The target was an ABM domain-containing protein, possibly a single domain of it, with this sequence: MFAVVYRWRVRPGKEQLLVDGWHRVTVAIHQECGSYGSRLHKADDGTWVAYARWPDRETREKCGTPDPEGEAMMREAIAEYFPETRLTLVDDLLAEPETD

The site spanned helices, strands and loops, and combined aromatic side chains with charged ones. The binder was a nanobody (VHH), which started as: QVQLVESGGGSVQAGGSLRLSCAASGSILDFSVVGWFRQAPGKEREGVAALRVGSGKAYYADSVKGRFTVSLDNAKNTVYLQMNSLKPEDTALYYCAANYWPFSRVLEEDAYFYWGQGTQVTVSA

Backbone model:
């Protein structure tokens, strides 16, 4: 399994626009390109961080631009892009939250 | 902030060749996409060539296919645009652009957050 971490700063007042654009793009990437989805986070330092999963690098590299409008929404919201971090899964010890 | 600097522009007669270079203040390999754009006087800026850094896949505008080649030299931290069989219509200010997001249309200028200042290419008849 292959994963990518994205990091951005968001323009003040555009936080909901980022969320909406990210939602559209992530759904389209999953449906059209076969990604395993993503989680979007707001970090304590004010940056925004997303963790995305893929079956492999080649599958991600073949993905074109499945939602140009969602991408445009993200672009309007983002003040600064940072280099992505590409990750290979080594050990997975995540647990599901308990439900009582 | 990342900075991009183009070089290699100049004047050449039709049929000639030029190679443009784009250097980055950080590692060029950290980008997801790098593109070359041009703006002729009185025209809108248009995408010319682009490279997806991870795969090495190149994209070209129809007007330059077969004449222009985009490439990356990792050892020199530089992206090149080799321009062969130049025509007067290729006269323009040429810009290097880059971004850390790979899911945009790579020949659209909206795909790119970082831009250079441009280098002039002049092709005389």
């Amino acid at each position: 399994m292959f994963a990518v971490v994205y990091r951005w700063r968001v323009r003040p007042g555009k936080e909901q626009l980022l969320v909406d654009g990210w939602h559209r793009v992530t759904v389209a990437i999953h449906q059209e390109c076969g990604s395993y989805g993503s989680r979007l986070h707001k970090a304590d330092d004010g940056t925004w961080v997303a963790y995305a999963r893929w079956p492999d690098r080649e599958t991600r590299e073949k993905c074109g631009t499945p939602d140009p409008e969602g991408e445009a929404m993200m672009r309007e919201a983002i003040a600064e892009y940072f280099p992505e971090t590409r990750l290979t899964l080594v050990d997975d010890l995540l647990a599901e939250p308990e439900t009582d | 902030q990342v900075q991009l600097v183009e070089s290699g522009g100049g004047s050449v007669q039709a049929g000639g060749s030029l190679r443009l270079s784009c250097a980055a203040s950080g590692s060029i390999l950290d980008f997801s996409v790098v593109g070359w754009f041009r703006q002729a006087p009185g025209k809108e800026r248009e995408g010319v060539a682009a490279l997806r850094v991870g795969s090495g896949k190149a994209y070209y505008a129809d007007s330059v296919k077969g004449r222009f080649t985009v490439s990356l030299d990792n050892a020199k931290n530089t992206v090149y645009l080799q321009m062969n069989s130049l025509k007067p219509e290729d006269t323009a200010l040429y810009y290097c652009a880059a971004n850390y997001w790979p899911f945009s249309r790579v020949l659209e200028e909206d795909a790119y957050f970082y831009w250079g200042q441009g280098t002039q290419v002049t092709v005389s008849a």

Every structure and binding outcome here came from computation, with nothing measured. Residues are numbered sequentially along each chain, without an antibody numbering scheme.

The starting interface rested on the binder's CDR3. Its Trp101 lay among target Tyr6, Trp8, Trp22, Val25, Glu71, Met74 and Tyr81, and its Phe103 against target Ile29, Trp54 and Cys63. Binder Asn99, Tyr100 and Phe113 gathered around target Tyr81. Each mutant was made from the best design so far, the incumbent, and compared with it.

Ser32Asn in CDR1, Arg52Tyr in CDR2 and Phe103His in CDR3 together decreased predicted affinity sharply. Ser32 had grazed target Glu84, and Arg52 the target loop from Cys63 to Thr65. Histidine may have been too polar for the hydrophobic neighbors of Phe103, but the mutant had no reliable placement on the target, and no single change could be blamed.

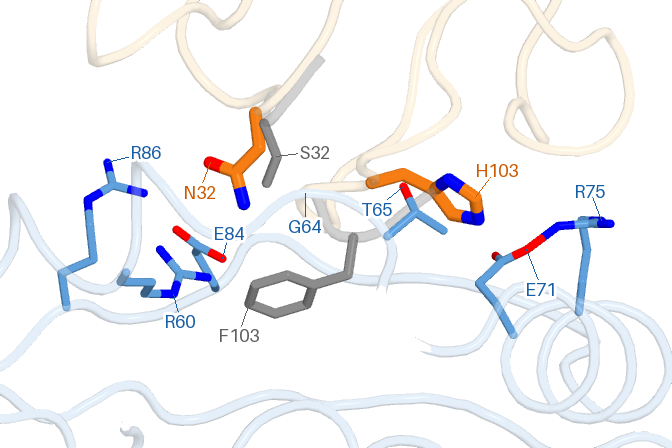
Phe103His and Ser32Asn overlaid on the earlier pose, with old side chains gray, new ones orange, and target residues, including Thr65, Glu71 and Glu84, blue. Throughout, dashed lines are the polar contacts of just the one model drawn; only those that persist from model to model count as bonds in the text.

Ser32Phe alone was computed to be highly unfavorable. Serine's light touch on target Glu84 gave way to a complex too uncertain to interpret. A bulky ring may not have fitted beside that carboxylate, a reminder that sparse contact need not mean spare room.

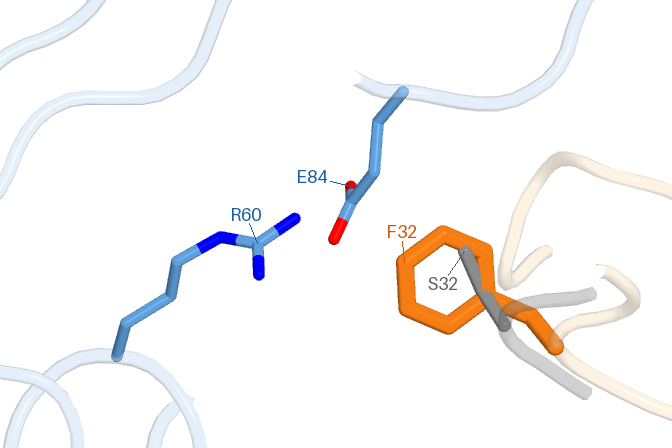
Ser32Phe near target Arg60 and Glu84.

Trp101Met and Arg105Ile, both in CDR3, were predicted to strengthen binding, and this mutant became the incumbent. Methionine kept target Tyr6, Trp8 and Tyr81 while giving up tryptophan's other partners. Arginine had contacted target Thr65 and Pro68, whereas isoleucine leaned on target Arg75. Binder Phe103 also switched, leaving target Ile29, Trp54 and Cys63 for Glu71, Arg75 and Tyr81. A slimmer hydrophobe and the loss of a positive charge near Arg75 may have let the loop resettle, though neither change was tested alone.

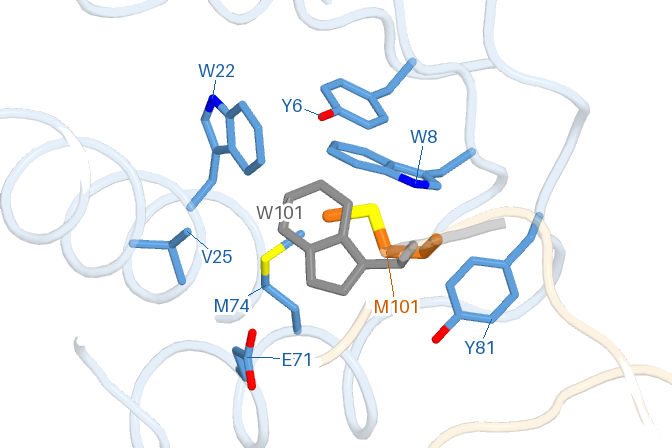
Trp101Met among target Tyr6, Trp8, Trp22, Val25, Glu71, Met74 and Tyr81.

With Leu29Tyr in CDR1 and Met101Arg, predicted affinity fell steeply. Leu29 had only brushed target Arg86, while Met101 had nestled against the target's aromatic rings. No dependable pose emerged. The cost of burying a charge among those rings was a plausible cause, although Leu29Tyr may have contributed.

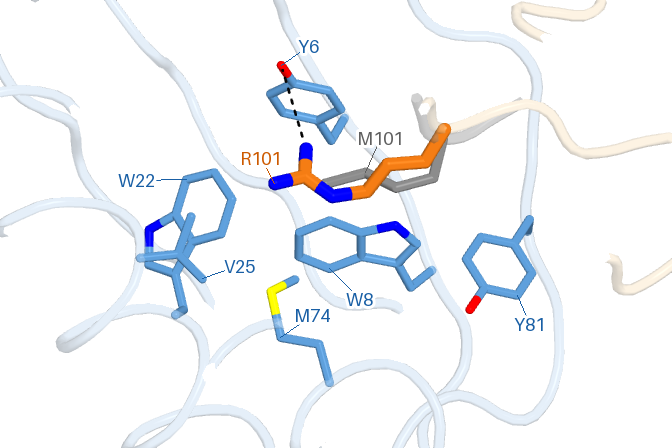
Met101Arg with target Tyr6, Trp8, Trp22, Val25, Met74 and Tyr81.

The CDR3 pair Tyr100Phe and Ser104Thr was predicted to weaken binding greatly. Tyr100 had covered target Tyr81, Phe82 and Pro83, and Ser104 had rested on target Thr65 while hydrogen-bonding to Glu71. Removing a hydroxyl at one position and adding a methyl at the other looked conservative, yet left the binding geometry unresolved, suggesting a close fit at one or both.

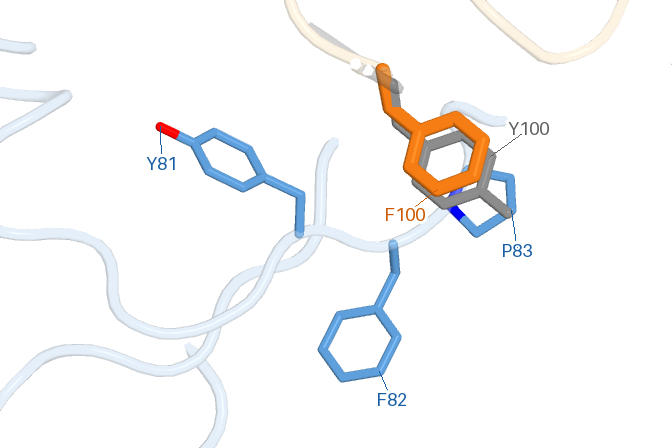
Tyr100Phe beside target Tyr81, Phe82 and Pro83.

Combining Tyr100Leu, Phe103Arg and Asp110Asn in CDR3 was computed to be very unfavorable. The mutant, which could not be placed reliably, lacked the rings that had met target Tyr81 from positions 100 and 103. It also removed an acid and added a base near target Arg75, so repulsion may have compounded poorer packing.

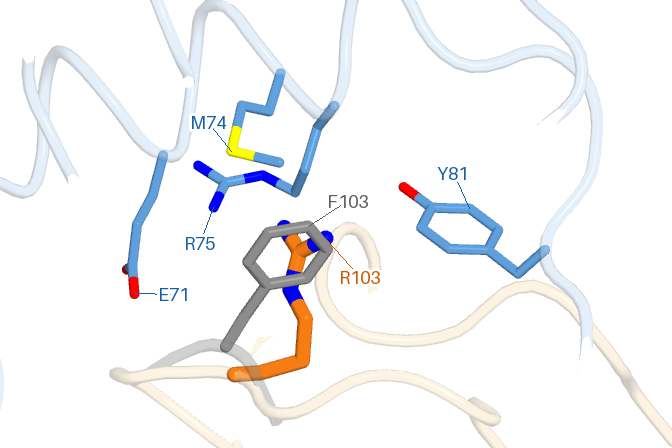
Phe103Arg overlaid on the earlier pose, with target Glu71, Met74, Arg75 and Tyr81.

Gly54Lys in CDR2 with Phe113Trp in CDR3 brought a large decrease in predicted affinity. Gly54 had scarcely reached target Glu61, and Phe113 had lain along target Ala79, Glu80 and Tyr81. Both changes added bulk and might have crowded the interface, but there was no trustworthy pose to confirm this.

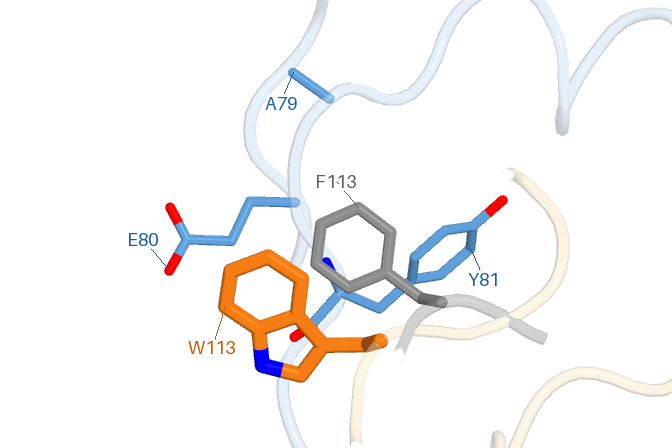
Phe113Trp alongside target Ala79, Glu80 and Tyr81.

Leu29Val, Ser55Lys and Ile105Thr, one change in each CDR, weakened predicted binding severely. Ser55 had contacted target Glu61, with a backbone hydrogen bond, and Ile105 had offered a nonpolar surface to target Arg75. Lysine near a glutamate might seem attractive, but no credible complex resulted, and the three effects could not be separated.

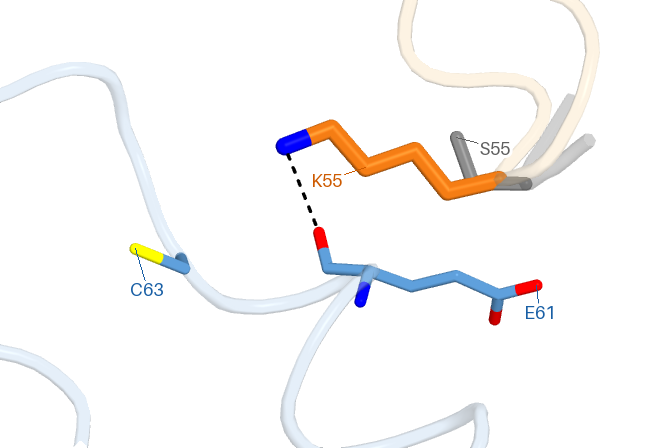
Ser55Lys near target Glu61 and Cys63.

Ser55Ala by itself left predicted affinity essentially unchanged, so the incumbent stayed. Alanine made no persistent contact with the target, which suggested that serine's packing and hydrogen bond with target Glu61 had been worth little.

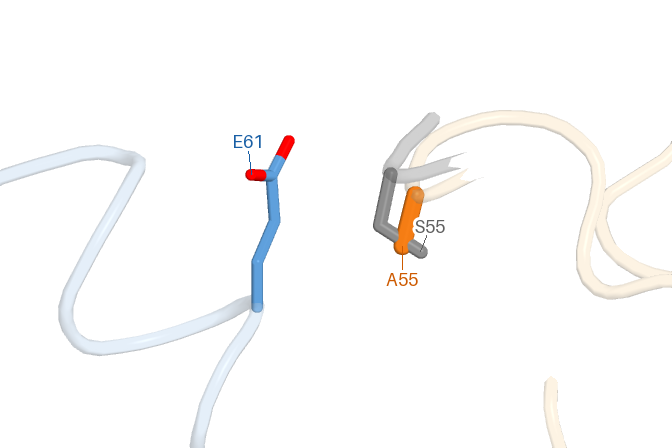
Ser55Ala beside target Glu61.

Asn99Pro and Phe103Met in CDR3 were computed to be strongly unfavorable. Both original residues had touched target Tyr81, and their replacements gave no clear binding mode. Proline may have distorted the loop's backbone, or methionine may have been a poor substitute for a flat ring.

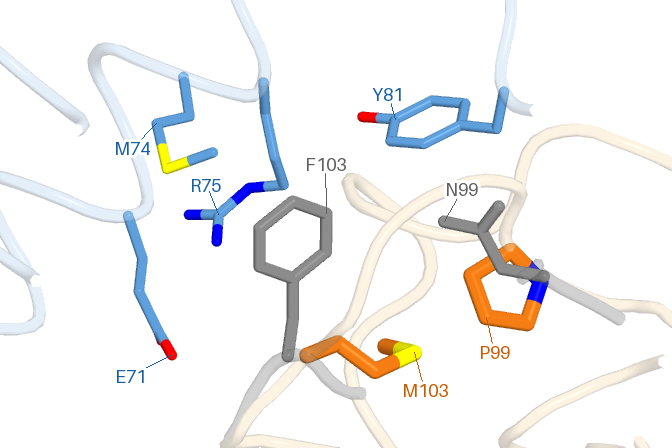
Phe103Met and Asn99Pro overlaid on the earlier pose, with target Glu71, Met74, Arg75 and Tyr81.

The single change Asp110Tyr decreased predicted affinity by a wide margin. Aspartate had made only glancing contact with target Arg75, so direct contacts hardly explained why the pose became unreliable. Its negative charge may have complemented that arginine from a distance or helped shape CDR3.

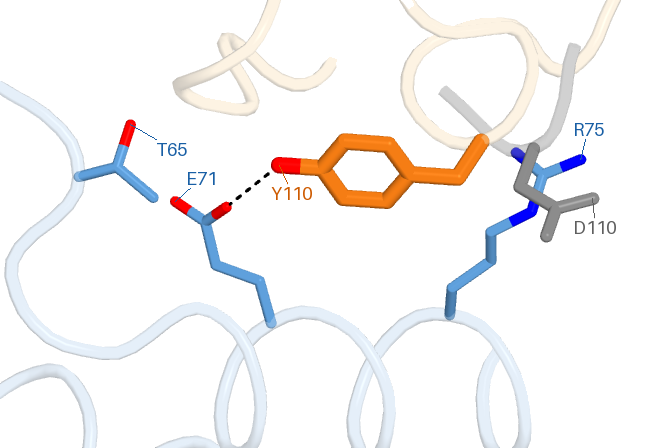
Asp110Tyr with target Thr65, Glu71 and Arg75.

Ser104Asn with Asp110Leu was predicted to make binding much weaker. The changes removed the hydroxyl beside target Glu71 and the acid near target Arg75. Either loss could have mattered, and the modelled complex was too doubtful to show new contacts.

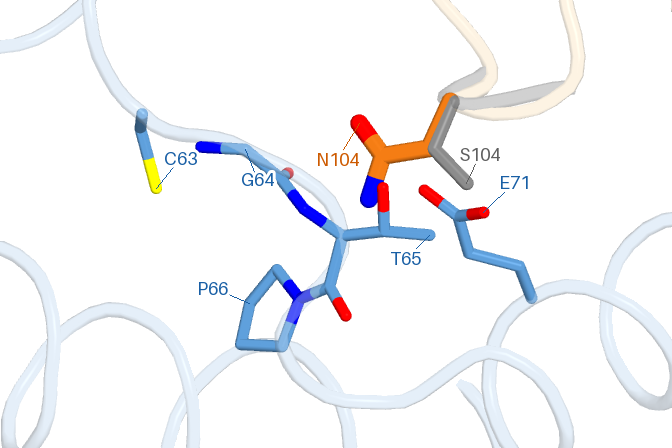
Ser104Asn overlaid on the earlier pose, with target Cys63 through Pro66 and Glu71.

Pro102Tyr in CDR3 increased predicted affinity and was carried forward. Proline had skimmed target Arg60, and tyrosine only skimmed target Thr65 and Glu71, but the neighboring binder Met101 gained packing against target Met74. The benefit may therefore have been indirect, with a less constrained backbone letting methionine sit better.

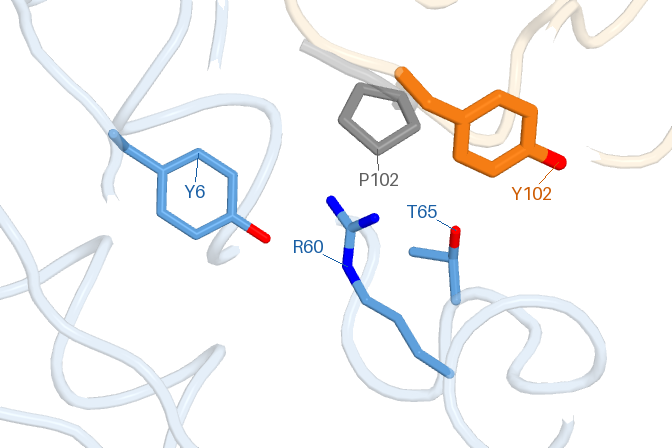
Pro102Tyr near target Tyr6, Arg60 and Thr65.

Ser55Ala, Asp110Glu and Phe113Lys together were computed to be favorable, and all three passed into the incumbent. Ala55 stayed against target Glu61, and Glu110 preserved a negative charge in faint contact with target Arg75. Lys113 still lay on target Tyr81 and traded packing on Ala79 and Glu80 for a hydrogen bond to the Ala79 backbone. Binder Ser32 also gained a hydrogen bond to target Glu84. These bonds may have outweighed the like charges brought together, binder Lys113 near target Arg11 and binder Arg52 near target Arg60, but the credit belonged to the combination.

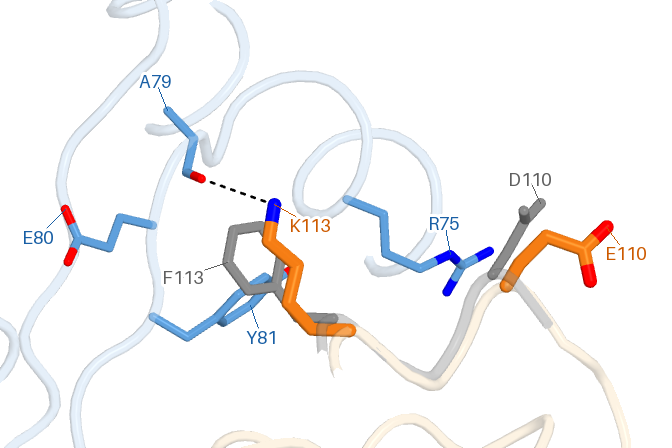
Phe113Lys and Asp110Glu with target Arg75, Ala79, Glu80 and Tyr81.

Phe103Ile alone caused a steep decrease in predicted affinity. Isoleucine reached the same target residues, Glu71, Arg75 and Tyr81, and binder Ser104 even gained a hydrogen bond to target Thr65. However, binder Met101 lost target Tyr6 and Met74. The phenyl ring seemed to support the seating of the loop in a way that a branched hydrophobe could not.

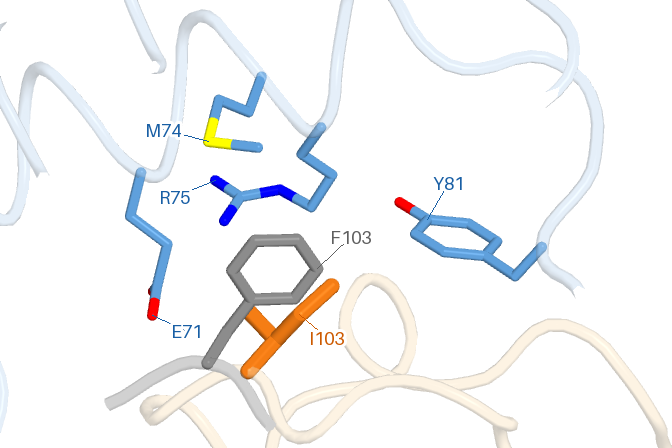
Phe103Ile among target Glu71, Met74, Arg75 and Tyr81.

Phe31Pro in CDR1 with Ser104Arg was predicted to weaken binding drastically. Phe31 had no lasting target contact, whereas Ser104 had fitted against target Thr65 and Glu71. Arginine may have been too large there, or proline may have bent CDR1; without a convincing pose, the cause remained open.

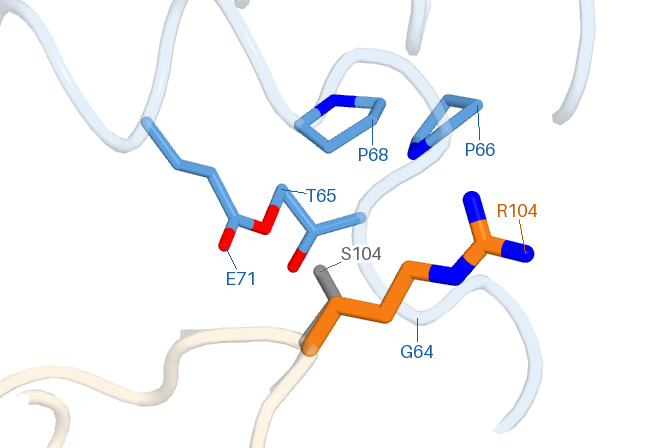
Ser104Arg with target Gly64, Thr65, Pro66, Pro68 and Glu71.

The best design overall carried Ser55Ala, Trp101Met, Pro102Tyr, Arg105Ile, Asp110Glu and Phe113Lys. It had a confidently modelled interface and far higher predicted affinity than the start, and its sequence was: QVQLVESGGGSVQAGGSLRLSCAASGSILDFSVVGWFRQAPGKEREGVAALRVGAGKAYYADSVKGRFTVSLDNAKNTVYLQMNSLKPEDTALYYCAANYMYFSIVLEEEAYKYWGQGTQVTVSA

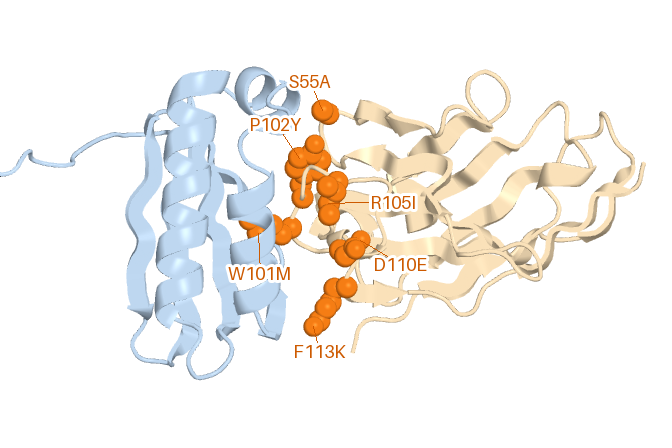
The whole final complex, with the target pale blue, the binder pale orange, and side chains that differ from the start as orange spheres.

The predictions favored an interface carried by CDR3 and centered on target Tyr81, which binder Asn99, Tyr100, Met101, Phe103 and Lys113 all touched. On the binder, they favored a flexible hydrophobe at 101 for target Tyr6, Trp8 and Met74, tyrosine over proline at 102, and phenylalanine at 103. Around that core they favored a small serine at 104 for target Glu71, isoleucine at 105 and an acid at 110 near target Arg75, and lysine at 113 for the backbone of target Ala79. Of these preferences, only those at 102, 103 and 110 had support from single changes. The predictions argued against a bulky ring at 32 or 110 and against replacing Phe103, and, less certainly because the changes came in groups, against proline at 99, replacing Tyr100, a positive charge at 101 or enlarging Ser104.